Shaping a minibinder against a ProQ/FinO family protein

The target was a Pectobacterium protein of the ProQ/FinO family, whose members are known for binding RNA. The site was a largely helical surface where exposed hydrophobic side chains lay among arginines and glutamates. All structures and binding outcomes described here were computed, and none came from an assay.

Target sequence: MADKEPARTASSAPLTTGLQRISLHQSLSRICSIWPLLWPGWKRRRFRPVVIGIAQQMHQWLKDHPDSPLTHGEIVRVMRFVTNQLGYLEQMTAGASRYDLDGQPATIVTAEEALFSQTRIEAIHKQIALRKANSKECDQREPDRAD

Starting binder, 94 residues: SEEEEEEEKEEAKEELREFIDDIDAFLDLFIKRTKNKKLKKAAKDVKKSVDEIVEEILSEEESLELLELFAGDNRYYFMRLIVKRIRKKVEEDE

The binder met this surface mainly through helices 1 and 4. Each step mutated the best design so far, the incumbent, and was compared with it.

The first step changed binder methionine 79 to tyrosine. The methionine, in helix 4, had rested against target Glu112, Glu113 and Phe116. With this mutation, the binder was predicted to grip the target worse. It could not be placed reliably, perhaps because a rigid ring fitted poorly where a flexible chain had lain.

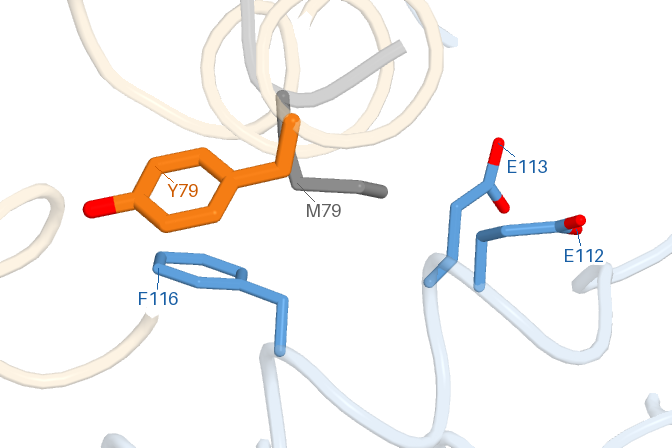
Binder methionine 79 to tyrosine near target Glu112, Glu113 and Phe116, with the old side chain gray, the new one orange and target residues blue. Only one of the repeated predictions is pictured each time, with dashes for its possible hydrogen bonds; the text goes by what most predictions agree on, which may be fewer bonds.

The second step changed binder glutamate 8 to serine, isoleucine 23 to phenylalanine and valine 83 to histidine. Glu8 had grazed target Arg77, while Ile23 and Val83 had lain against target Phe116 and Glu112, respectively. The result was modelled as a far looser binder than the incumbent. No dependable complex emerged, and the three effects could not be separated.

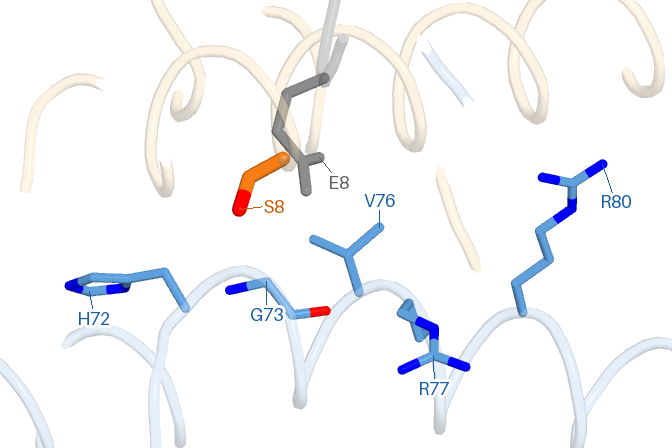
Binder glutamate 8 to serine near target Val76, Arg77 and Arg80.

The third step, within helix 1, changed glutamate 7 to lysine, glutamate 15 to aspartate, aspartate 22 to glutamate and alanine 25 to glutamate. Glu7 had no steady partner, Glu15 and Asp22 had formed salt bridges with target Arg80 and Arg120, respectively, and Ala25 had touched target Thr119. Predicted engagement of the target waned. The binding geometry was uncertain, so disturbed charge pairing remained only a possibility.

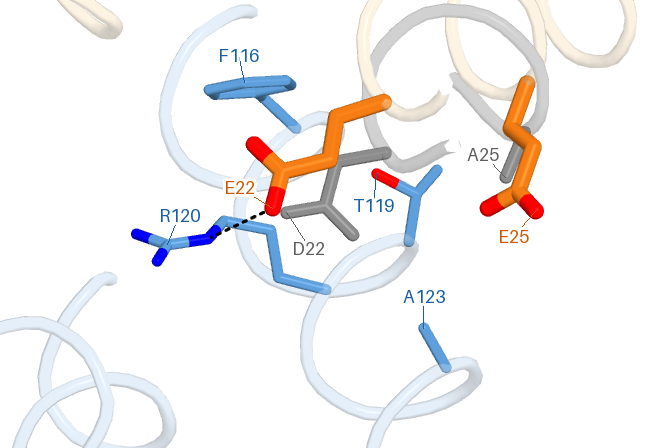
Binder aspartate 22 and alanine 25 to glutamate near target Phe116, Thr119, Arg120 and Ala123.

Next came binder arginine 75 to aspartate, in helix 4. The arginine had hydrogen-bonded to target Thr83 and Asn84 and leaned on Phe116, despite the nearby positive charge of target Arg120. For this variant, computed binding deteriorated sharply. No reliable pose remained; presumably a short acid could not replace arginine's reach and hydrogen-bond donors, whatever repulsion it relieved.

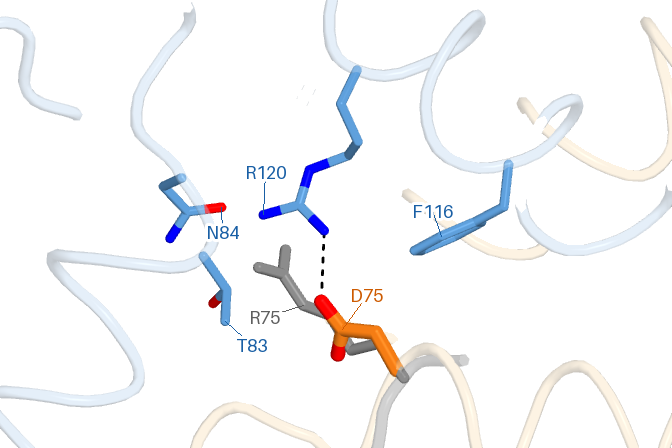
Binder arginine 75 to aspartate near target Thr83, Asn84, Phe116 and Arg120.

The fifth step changed binder tyrosine 76 to histidine. The tyrosine had nestled among target Ile52, Met92, Glu113 and Phe116, hydrogen-bonding to Ser117. With histidine, the binder's predicted grip was far worse. Its placement was unresolved, but the smaller, more polar ring probably could not fill the same recess.

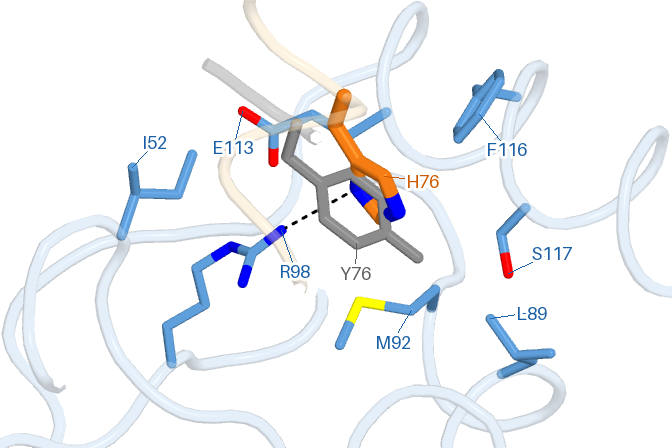
Binder tyrosine 76 to histidine near target Ile52, Met92, Glu113, Phe116 and Ser117.

The sixth step changed binder glutamate 11 to glutamine and aspartate 73 to tyrosine. Glu11 had paired with target Arg80, while Asp73, in helix 4, had hydrogen-bonded to the backbone of target Gly53 and Ile54. The variant was predicted to be a much looser binder than the incumbent. It had no trustworthy pose. Replacing a small acid with a bulky ring may have been costly, although neither mutation was tested alone.

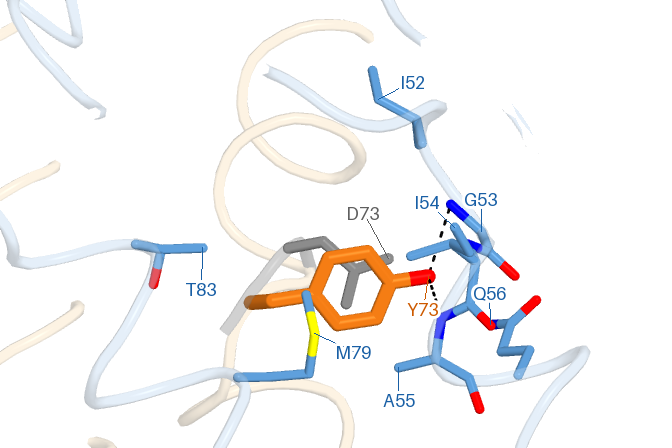
Binder aspartate 73 to tyrosine near target Gly53, Ile54 and Met79.

The seventh step changed binder alanine 12 to asparagine, phenylalanine 30 to leucine and valine 83 to histidine. The first two had only brushed target Arg80 and Leu115, respectively, while Val83 had contacted target Glu112. Modelled engagement waned greatly, and no convincing complex formed. Histidine 83 had now appeared in two large losses, making it a suspect without isolating it.

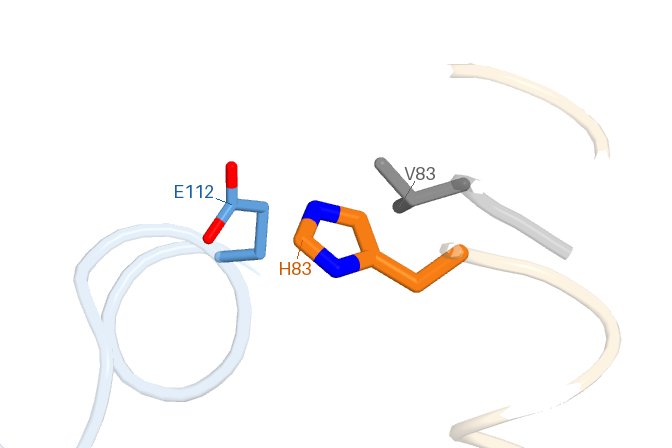
Binder valine 83 to histidine near target Glu112, with the variant laid onto the earlier pose.

The eighth step changed binder leucine 67 to valine, at a loop position lacking steady target contact. For this variant, predicted binding improved greatly, and it became the incumbent. Valine made no steady contact either, but binder Phe30 and Arg33 now settled against target Leu115. The shorter, branched residue may have altered the loop and hence how the helices were seated; its own contacts offered no explanation.

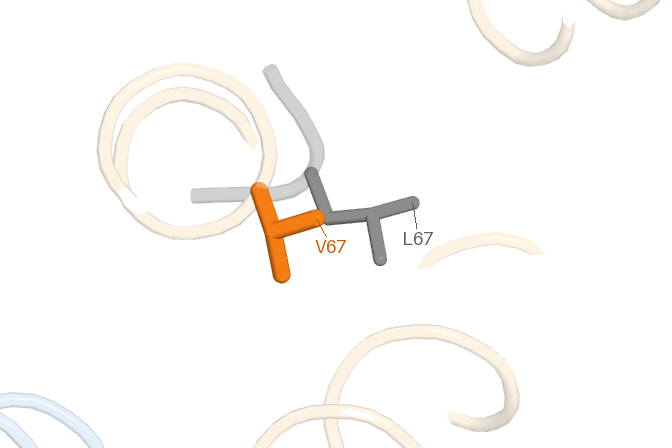
Binder leucine 67 to valine, with the old binder laid onto the new pose and no target residue close enough to draw.

The ninth step changed binder alanine 12 to leucine, alanine 25 to serine, methionine 79 to lysine and valine 83 to isoleucine. The alanines had made little or no contact, Met79 had lain across target Glu112, Glu113 and Phe116, and Val83 had met Glu112. With these mutations, the binder was expected to grip far worse. No pose was secure. Lysine may have suited the aromatic neighbour poorly despite the nearby acids, though its share was unknown.

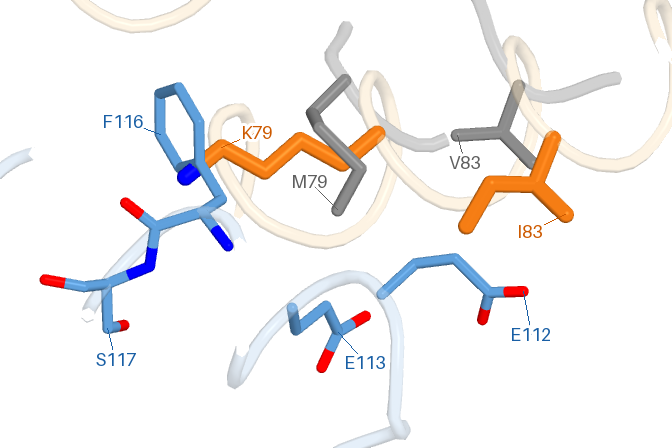
Binder methionine 79 to lysine and valine 83 to isoleucine, laid onto the earlier pose near target Glu112, Glu113 and Phe116.

The tenth step changed binder phenylalanine 30 to isoleucine, leucine 69 to methionine, asparagine 74 to tyrosine and arginine 75 to histidine. Phe30 had touched target Leu115, Leu69 had no steady partner, Asn74 had hydrogen-bonded to target Gly53 and Gln56, and Arg75 had leaned on target Phe116. The result was computed to be a far looser binder than the incumbent. Its geometry was indeterminate, although the loss echoed the earlier replacement of Arg75.

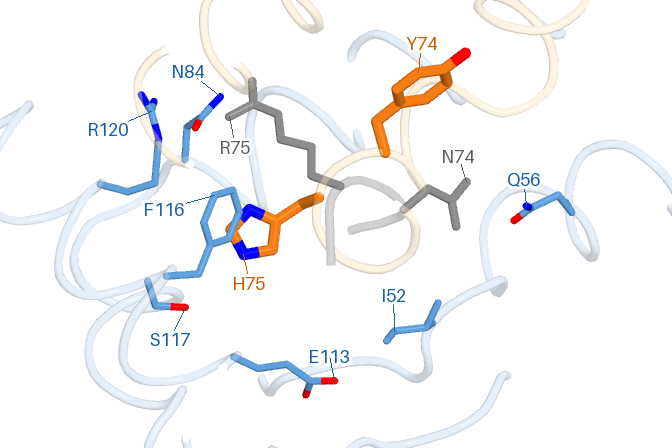
Binder arginine 75 to histidine and asparagine 74 to tyrosine, laid onto the earlier pose near target Gln56, Asn84, Phe116 and Arg120.

The eleventh step changed glutamate 11 to glutamine and isoleucine 23 to valine in binder helix 1. Glu11 had formed a salt bridge with target Arg80, and Ile23 had pressed on target Phe116. Predicted engagement intensified, and both mutations were kept. Gln11 lay against that arginine, Val23 only skimmed Phe116, and binder Asp73 gained packing with target Tyr88. Meanwhile, binder Tyr76 lost its hydrogen bond and binder Met79 its glutamate contacts, so the gain was not readily explained.

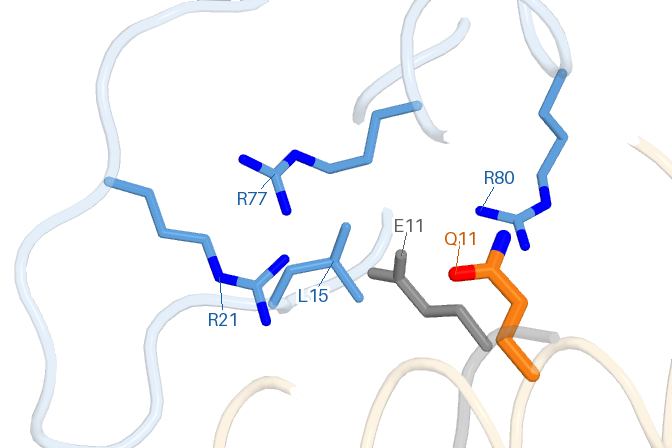
Binder glutamate 11 to glutamine near target Leu15, Arg21, Arg77 and Arg80.

The twelfth step changed binder glutamate 3 to glutamine and glutamate 7 to aspartate. Glu3 had no steady partner, but Glu7 had by now paired with target Arg21. For this variant, modelled binding deteriorated severely. Neither new residue held a target contact, and binder Arg33 lost a hydrogen bond to target Gln118, although Tyr76 recovered its own. Aspartate probably kept the charge without the reach.

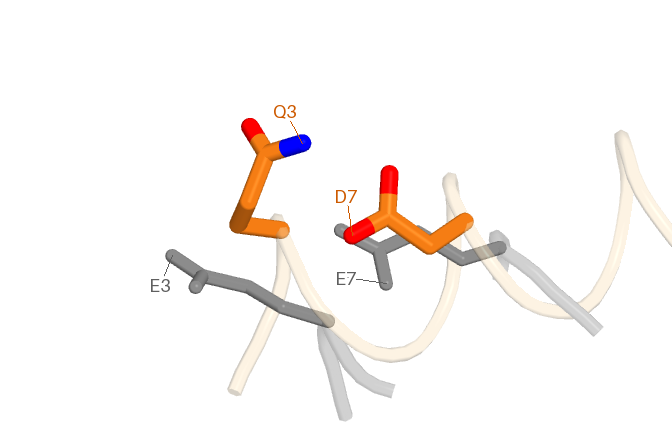
Binder glutamate 7 to aspartate and glutamate 3 to glutamine, with the old binder laid onto the new pose.

The thirteenth step changed binder leucine 29 to lysine, aspartate 73 to glutamate and valine 83 to methionine. Leu29 had touched target Leu115 and Thr119, Asp73 had bonded with target Tyr88 and Arg98, and Val83 had met target Glu112. With these mutations, the binder was predicted to grip better and became the incumbent. Lys29 retained Leu115 and added a salt bridge to target Glu122. Glu73 kept both partners while reaching target Val50 and Thr83, and Met83 stayed on Glu112. Longer side chains plausibly extended the interface, though none could be credited alone.

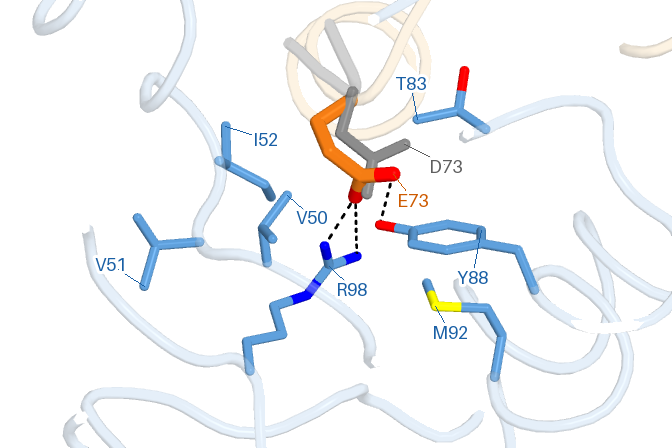
Binder aspartate 73 to glutamate near target Val50, Thr83, Tyr88 and Arg98.

The fourteenth step changed binder glutamate 15 to aspartate, alanine 25 to glycine, glutamate 68 to aspartate and alanine 71 to valine. Glu15 had paired with target Arg80, and Ala25 had grazed target Thr119. In the loop, Glu68 had contacted target His59 and Val76, while Ala71 had brushed target Met79 and Arg80. Computed engagement intensified, and all four were carried forward. Asp15 kept the salt bridge, Gly25 remained marginal, and Asp68 retained only Val76. Val71 fitted against target Val76, Met79 and Arg80, making added hydrophobic packing a plausible but unproven cause.

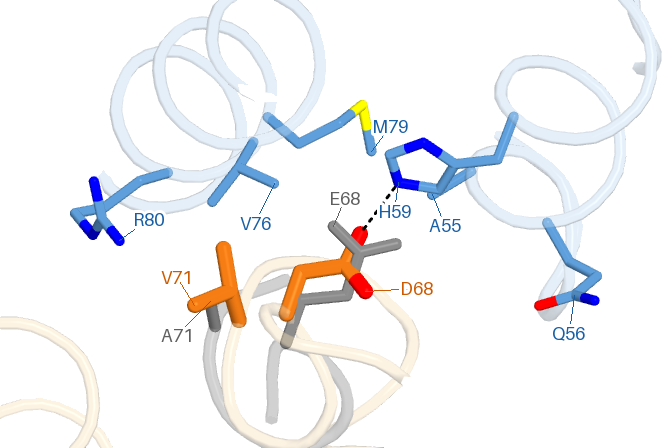
Binder glutamate 68 to aspartate and alanine 71 to valine near target His59, Val76, Met79 and Arg80.

The fifteenth step changed binder lysine 9 to leucine in helix 1 and isoleucine 86 to valine in helix 4, neither of which had steadily touched the target. Predicted binding stayed about the same, and the incumbent was retained. The replacements also lacked steady contacts, which probably explained their indifference.

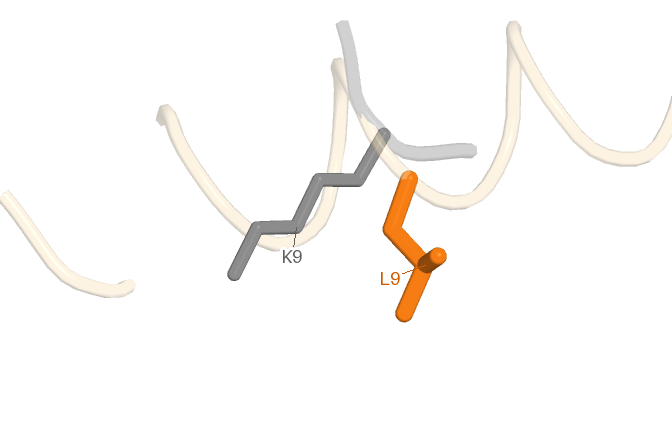
Binder lysine 9 to leucine, with no target residue close enough to draw.

The best design came from step fourteen and included the mutations of steps eight, eleven and thirteen. Its interface was modelled with confidence, and it was predicted to bind far better than the start.

Final sequence: SEEEEEEEKEQAKEDLREFIDDVDGFLDKFIKRTKNKKLKKAAKDVKKSVDEIVEEILSEEESLELVDLFVGENRYYFMRLIMKRIRKKVEEDE

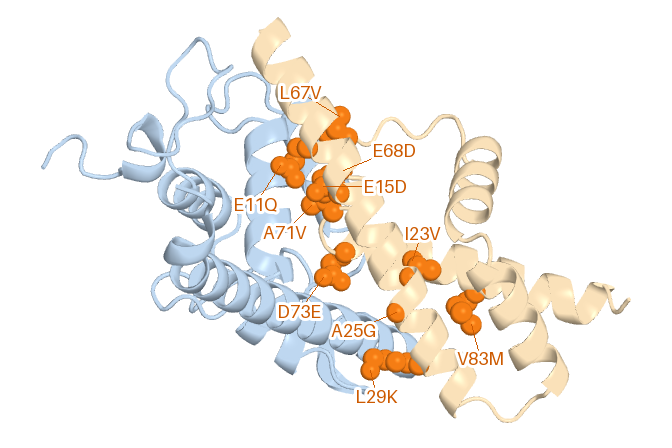
The final complex, with the target pale blue, the binder pale orange and side chains differing from the start as orange spheres.

Overall, the predictions favored surrounding target Phe116 with binder Phe19, Phe26, Arg75, Tyr76 and Met79. Single mutations supported a long hydrogen-bond donor at 75, a large hydroxyl-bearing aromatic at 76 and a flexible nonpolar chain at 79. Around this core, the favored design placed acids at 7, 8, 15 and 73 against target Arg21, Arg77, Arg80 and Arg98, respectively, and at 18 and 22 against target Arg120. Basic residues at binder 29, 80 and 87 answered target Glu122, Glu113 and Glu112. In the loop, valine was favored at 67 and accompanied a gain at 71. The predictions discouraged aspartate at 75, histidine at 76 and tyrosine at 79 and, less certainly because other mutations came with them, a shortened acid at 7, tyrosine at 73 and histidine at 83.